Target, a HAD family hydrolase from Bacillales: MIKTAIFDFDGTIVESAQLVFDLFNSFADKYKYTRMPQDQSDYIRTITFKERFKKFNVPLVKIPMLTIDIVKKYKEAIPYLEPVEDIQSVLQTLKESGFKLILLSANSKENIEQFLQLNQMEYFDEILTSHRFFGRHLTLNNYIKKEKVARENVIFIGDEHRDIIACRKSNIKIISVTWGYDFEELLSQANPDFIVSKPVEIIDAIQEANR

Starting design, a 94-residue minibinder: SLKELIRKAILDVKETGDYKESLEKVVKEIKKEVREKYPNASEKDIEEFLKDMTIYLSILLNFIGMLGLDEKEIEEVVKDLHKEIEEFAKAEFG

Predicted starting complex, target first:
């Protein structure tokens, strides 16, 4: 029985896709890559990270410092970010049903805690932050080993294609949400266990997975 | 050599996803090369630099593991990463 739900933060819980797009572009001169044009944003959200980085000439070795810069700048925008519509009621319903709720994010713990406090969304039993921007499967595996949780009792909820890849490597079910950064066209290519377009459908997907 | 240890770490993340041992060897080799090239660097400054390098390398290796790089792309990353590490050391101790 699934009893643990692990959520991504940006794009899943927080309407931050445009902020992250803007922050990425704001560092293009510093790291000498091509800005992603706003009029191509829809197309960009249908291709993989590897395809994006190749298209815009992003130097792979610069990605760690870029990630650090983005996280630092993100802090300034937290008071202006909104939670995803209806996500609070989903979190409350799961909590009242006895679920353990975990956040897993490459964002800083400080940023996440500030956002959750400002929006009165303190539903999460743990906040797992990766010092590794793309190391989701290792963070998931370490958590599972530490807590001795059976992988079949865990479900992940995320908005990006890379979340599906990480969950596959970790042998964890995933609900992919279409309201975040990656569009359904890209998400469906990785064959997630569920694709949902409204937060309430997360509950339906978990119920289906538990049948 | 540092390049060979970098290559091993990239291959480990690609093949198994577990690069902890190979990352530790890369960091140890960076420490050795920094001490040889910058003999006046303090032990405290070297240890802080290595902490930052470990975070940087962890982020990069995890990202690389998700990309499915081929052999040509791996060799390009090995060369670029070696150069980047040398530039970080120059900025810190040069």
């Amino acid at each position: 029985m699934i009893k643990t739900a692990i959520f991504d933060f940006d794009g899943t819980i927080v309407e931050s896709a445009q902020l992250v797009f803007d922050l990425f572009n704001s560092f293009a001169d510093k790291y000498k890559y091509t800005r992603m044009p706003q009029d191509q944003s829809d197309y960009i959200r249908t291709i993989t990270f590897k395809e994006r980085f190749k298209k815009f000439n992003v130097p792979l070795v610069k990605i760690p410092m870029l990630t650090i810069d983005i996280v630092k700048k993100y802090k300034e925008a937290i008071p202006y970010l909104e939670p995803v519509e209806d996500i609070q009621s989903v979190l409350q319903t799961l909590k009242e049903s006895g679920f353990k709720l975990i956040l897993l994010s490459a964002n800083s713990k400080e940023n996440i805690e500030q956002f959750l406090q400002l929006n009165q969304m303190e539903y999460f039993d743990e906040i797992l932050t990766s010092h590794r921007f793309f190391g989701r499967h290792l963070t998931l595996n370490n958590y599972i080993k530490k807590e001795k949780v059976a992988r079949e009792n865990v479900i992940f909820i995320g908005d990006e294609h890379r979340d599906i890849i990480a969950c596959r490597k970790s042998n964890i079910k995933i609900i992919s949400v279409t309201w975040g950064y990656d569009f359904e066209e890209l998400l469906s290519q990785a064959n997630p266990d569920f694709i949902v377009s409204k937060p309430v459908e997360i509950i339906d997907a978990i119920q289906e997975a538990n049948r | 050599s540092l390049k060979e240890l970098i290559r091993k770490a990239i291959l480990d993340v690609k093949e198994t996803g577990d690069y902890k041992e190979s990352l530790e060897k890369v960091v140890k080799e960076i420490k050795k090369e920094v001490r040889e090239k910058y003999p006046n660097a303090s032990e405290k400054d070297i240890e802080e630099f290595l902490k930052d390098m470990t975070i940087y390398l962890s982020i990069l290796l995890n990202f690389i593991g998700m990309l499915g790089l081929d052999e040509k792309e791996i060799e390009e990353v090995v060369k670029d990463l070696h150069k980047e590490i040398e530039e970080f050391a120059k900025a810190e101790f040069g």

The site on the target includes a largely hydrophobic helical surface (F49, F53, L60, V61, I63, P64), with the lysines K50 and K62 alongside. It continues through a loop from S130 to G135, which carries F133 and F134, to helical residues including H137, L138, R162 and K169. The binder starts out meeting it mainly with helix 3, supported by helix 4. All structures and outcomes here are computed, and none of these binders has been made or assayed.

The first variant makes the change S58→A in binder helix 3, where serine only grazes target R132. The modelled interface improves, and this becomes the running best. Alanine rests against target F133, although binder I59 loses contact with target R132, and binder F63 with target F134. A small nonpolar group probably suits the neighbouring ring better than a hydroxyl does.

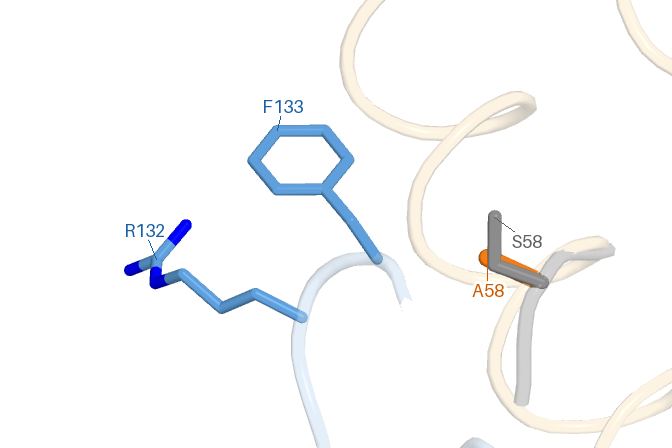
S58→A near target R132 and F133, with the old side chain in gray, the new one in orange and target residues in blue. In every panel, a dashed line is a polar contact in that particular model; the text follows the consensus of the predictions, so the two can differ.

F63→Y adds a hydroxyl to a helix 3 ring that lies against target F53 and I63. Predicted affinity is essentially unchanged, so the running best keeps phenylalanine. Tyrosine holds the same contacts and also reaches target F49, which suggests that the hydroxyl fits but adds little.

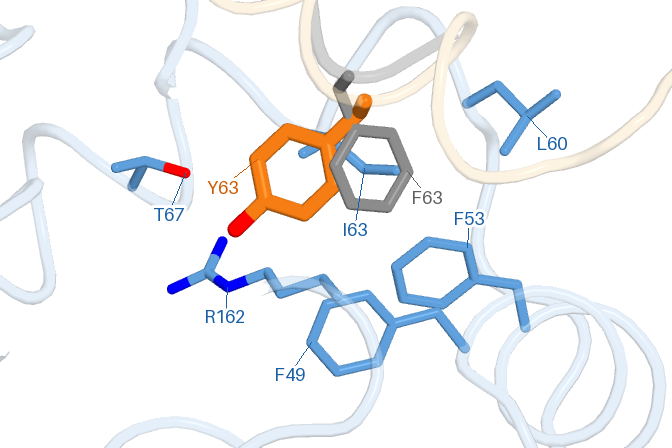
F63→Y among target F49, F53, L60, I63, T67 and R162.

The next variant pairs D18→S with Y56→L. Binder D18, in a loop, brushes target L138, while Y56 in helix 3 touches target V61 and P64 and hydrogen-bonds to the V61 backbone. Together the changes are expected to reduce affinity, and neither is kept. Serine has no lasting contact, and leucine meets target P64 and M65 without the hydrogen bond. Among other shifts, the backbone of binder G65 loses its bond to target K169. The missing bonds may be the cost, but the two changes cannot be separated.

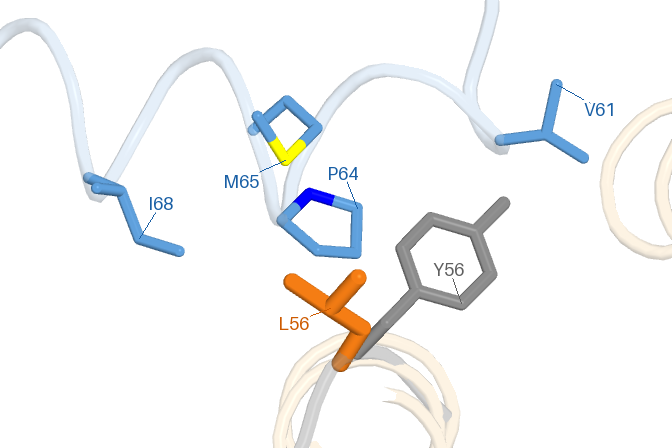
Y56→L beside target V61, P64, M65 and I68.

D18→E lengthens the loop aspartate that skims target L138. The modelled interface holds level, and the running best stands. Glutamate makes fuller contact with that leucine, apparently to little effect.

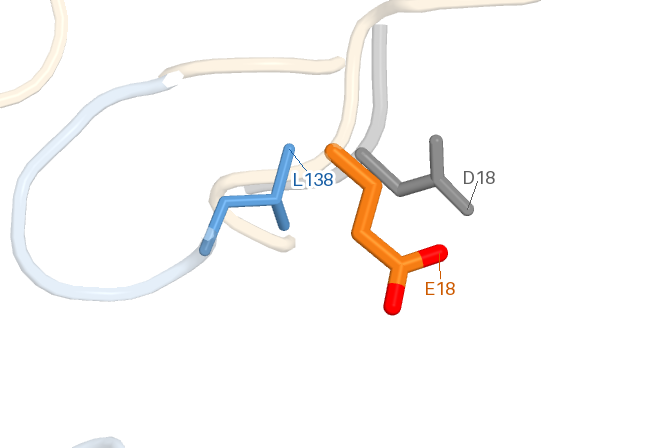
D18→E next to target L138.

F63→Y returns together with G65→E, both in helix 3. The phenylalanine contacts target F53 and I63, and the glycine backbone hydrogen-bonds to target K169. This pair is expected to enhance affinity, and both changes are carried forward. Tyrosine keeps the ring's partners, while glutamate forms a hydrogen bond with target H137 and a salt bridge with K169. Binder L67 also gains contact with target F53. Since F63→Y alone is neutral, the glutamate is the likelier source of the gain.

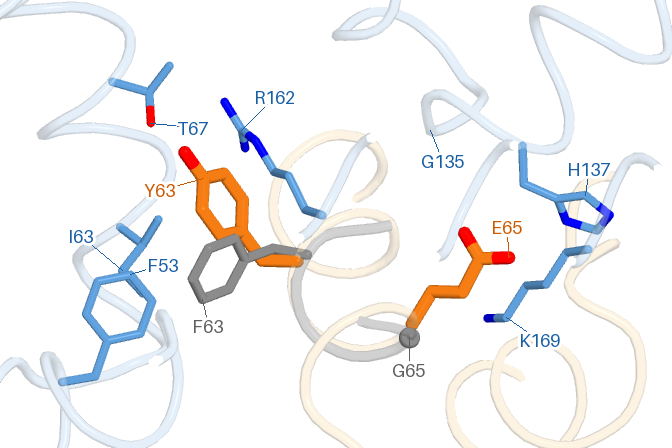
F63→Y and G65→E with target residues including F53, I63, H137 and K169.

Another variant combines A58→Q, at the alanine against target F133, with E73→D, at a helix 4 glutamate that forms salt bridges with target K50 and K54. The modelled interface deteriorates, and the pair is dropped. Glutamine still touches F133, but aspartate has no stable partner. The shorter acid may fail to reach the lysines, though the added bulk at binder position 58 could also matter.

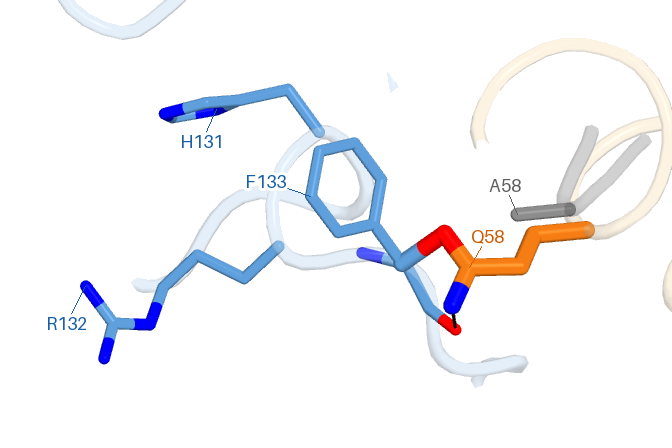
A58→Q beside target H131, R132 and F133.

I55→T and E65→Q come together in helix 3. The isoleucine lightly touches target R132, and the glutamate bonds to target H137 and K169. Reduced affinity is expected, so the running best stays. Threonine makes no sustained contact, and glutamine only brushes the glutamate's former partners. Losing the charge opposite K169 is a plausible cause, but a contribution from threonine cannot be excluded.

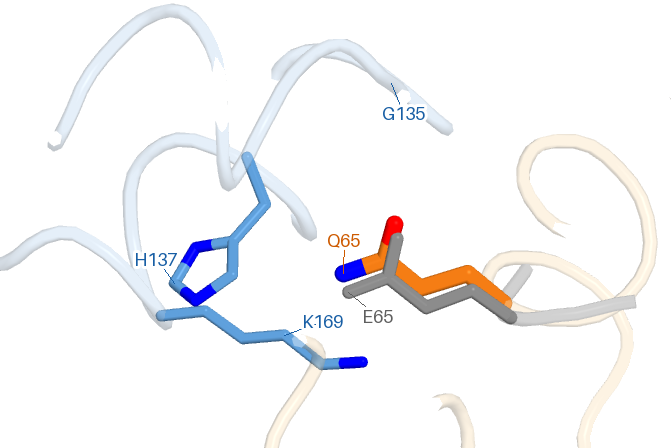
E65→Q near target G135, H137 and K169.

E73→Y puts an aromatic ring in place of the acid paired with target K50 and K54. The modelled interface deteriorates, and glutamate is retained. Tyrosine finds no steady partner, and target L60 exchanges its contact with binder L67 for binder L60, I64 and V77. That new packing seems not to make up for the salt bridges.

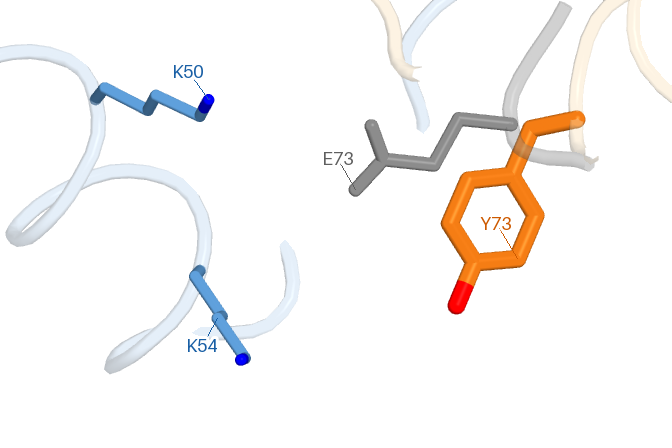
E73→Y with target K50 and K54.

Y63→L removes the binder ring lying against target F53 and I63. Expected affinity stays about the same, and tyrosine remains in the running best. Leucine touches only target I63; binder I59 also loses target I68, and binder E65 its hydrogen bond to target H137. The position appears to accept several sizeable hydrophobic side chains, with or without a ring.

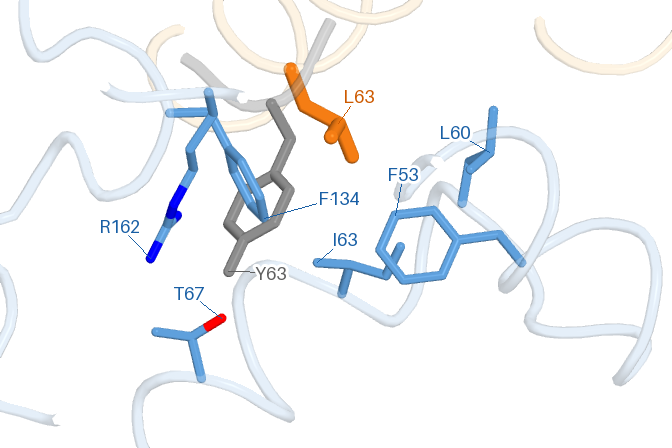
Y63→L among target F53, L60, I63, T67, F134 and R162.

In the loop after helix 3, L69→N replaces a leucine in marginal contact with target K50 and L60. The change is expected to reduce affinity and is set aside. Asparagine has no persistent target contact, and binder E65 loses its bond to target H137, while some packing is gained elsewhere. These contacts do not clearly explain the result.

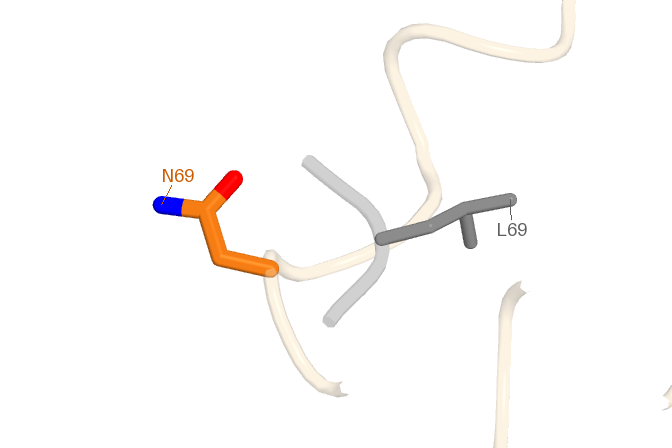
L69→N, with the old binder laid onto the new pose and no target residue near enough to draw.

L67→K places a charge at the end of helix 3, where leucine nestles among target F49, K50, F53 and L60. The modelled interface deteriorates sharply, and leucine stays. Lysine retains only F53. Target K50 loses both its hydrogen bond with the binder G68 backbone and its salt bridge with binder E73, and binder E84 no longer lies against target K62. A positive charge is probably ill suited to a hydrophobic patch with a lysine already beside it.

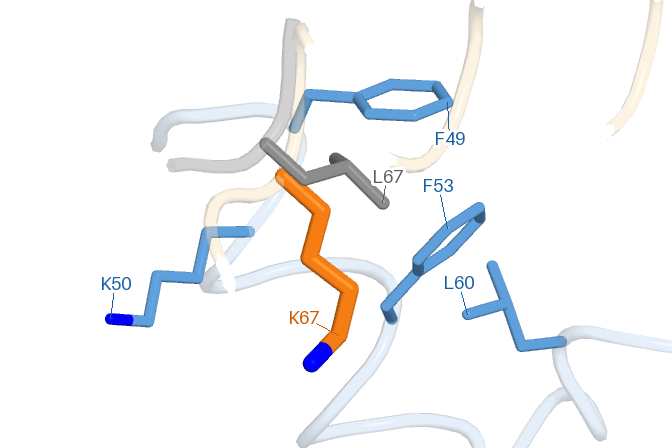
L67→K among target F49, K50, F53 and L60.

N62→K alters a helix 3 asparagine that sits against target G135 and hydrogen-bonds to the backbone of F134 and G135. The prediction is reduced affinity, so the change is not adopted. Lysine reaches target S130 and bonds to the H131 backbone instead, while binder D80 and E84 lose their packing with target V61 and K62, respectively. The short amide likely matches this loop's backbone better than a long, flexible chain.

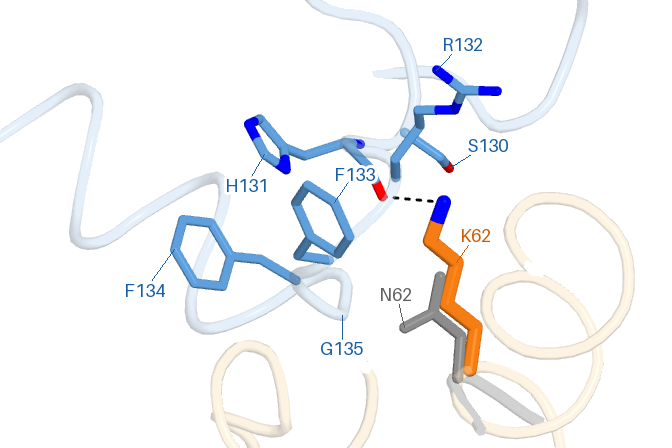
N62→K along the target loop from S130 to G135.

With T54→F, a helix 3 threonine touching target F133 becomes aromatic. The modelled interface is about as good as before, and the running best keeps threonine. Phenylalanine contacts the same residue and no other, so its extra surface seems to go unused.

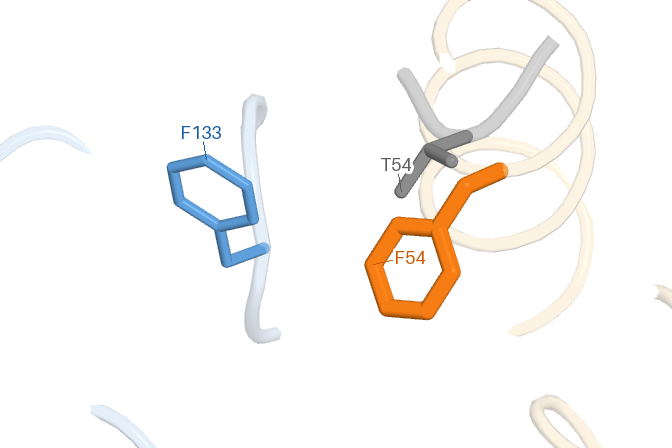
T54→F beside target F133.

M66→F replaces a helix 3 methionine that contacts target F49 and R162. Here the modelled interface improves, and the variant becomes the running best. The ring gives up F49, keeps R162 and adds target I165 and A166. A broad, rigid side chain probably covers this helical surface better than flexible methionine.

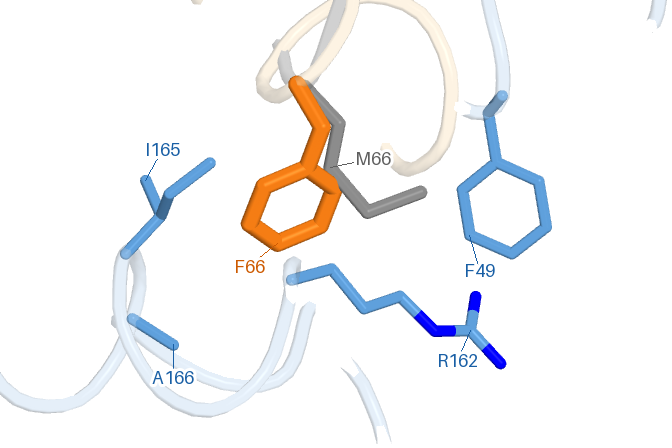
M66→F with target F49, R162, I165 and A166.

In helix 4, L81→Y enlarges a leucine that now only just reaches target V61. This is expected to reduce affinity and is not carried forward. Tyrosine makes firmer contact with V61, but binder Y56 and E84 lose their packing against it, and the salt bridge from binder E65 to target K169 disappears. The larger ring may gain its place by displacing its neighbours.

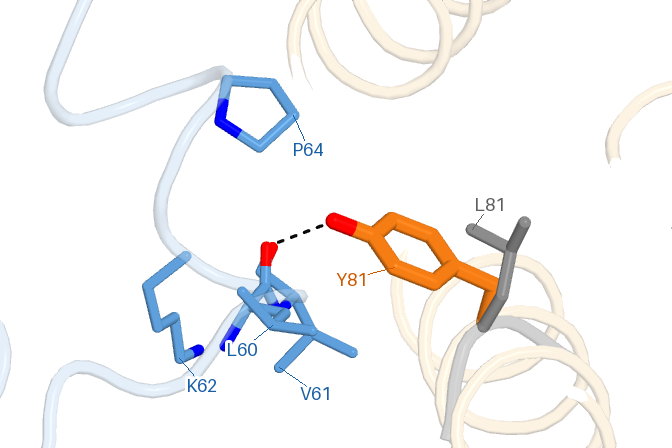
L81→Y near target L60, V61, K62 and P64.

E73→R reverses the charge of the binder glutamate paired with target K50. A large reduction in affinity is expected, and the running best is unchanged. Arginine merely grazes target L60; elsewhere, binder Y56 loses packing with target V61, and binder K20 meets target F134. Repulsion from K50, added to the lost salt bridge, could explain why arginine fares worse than tyrosine here.

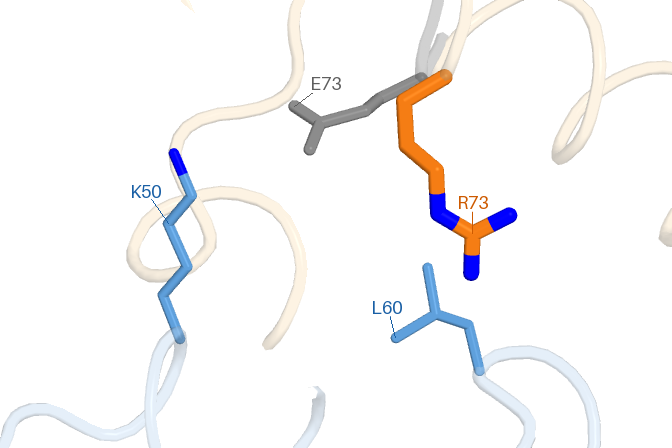
E73→R with target K50 and L60.

The best design overall carries S58→A, F63→Y, G65→E and M66→F: SLKELIRKAILDVKETGDYKESLEKVVKEIKKEVREKYPNASEKDIEEFLKDMTIYLAILLNYIEFLGLDEKEIEEVVKDLHKEIEEFAKAEFG

Its modelled interface is greatly improved over the starting design's and is predicted with confidence.

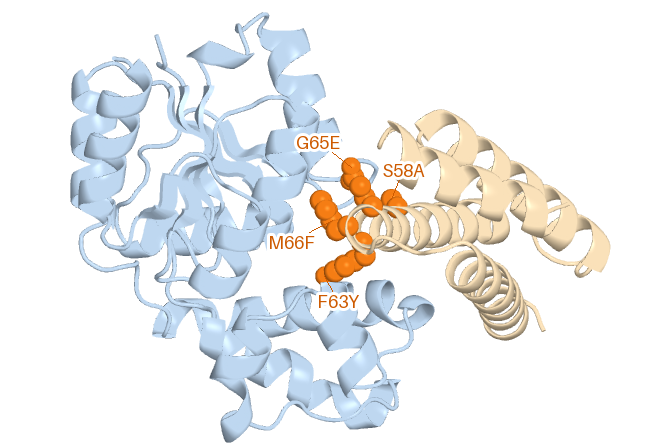
The whole final complex, with the target in pale blue, the binder in pale orange and side chains that differ from the start as orange spheres.

Against this target, the predictions favor a helix that combines hydrophobic packing with well-placed polar groups. The packing calls for leucine at binder position 67, among target F49, F53 and L60; phenylalanine at 66, against target R162, I165 and A166; and a small alanine at 58, beside target F133. Binder position 63 does about equally well with phenylalanine, tyrosine or leucine, and extra size at 18 or 54 brings no evident benefit.

The favored polar groups are asparagine at binder position 62, for the target backbone around G135, and glutamates at 65 and 73, facing target K169 and K50. Binder Y56, which bonds to the target V61 backbone, looks worth keeping, although its only replacement comes in a pair of changes. The predictions argue most strongly against positive charge at binder positions 67 and 73, near target K50. They also disfavor losing the acid at 73, or placing lysine at 62, asparagine at 69 or a bulky tyrosine at 81.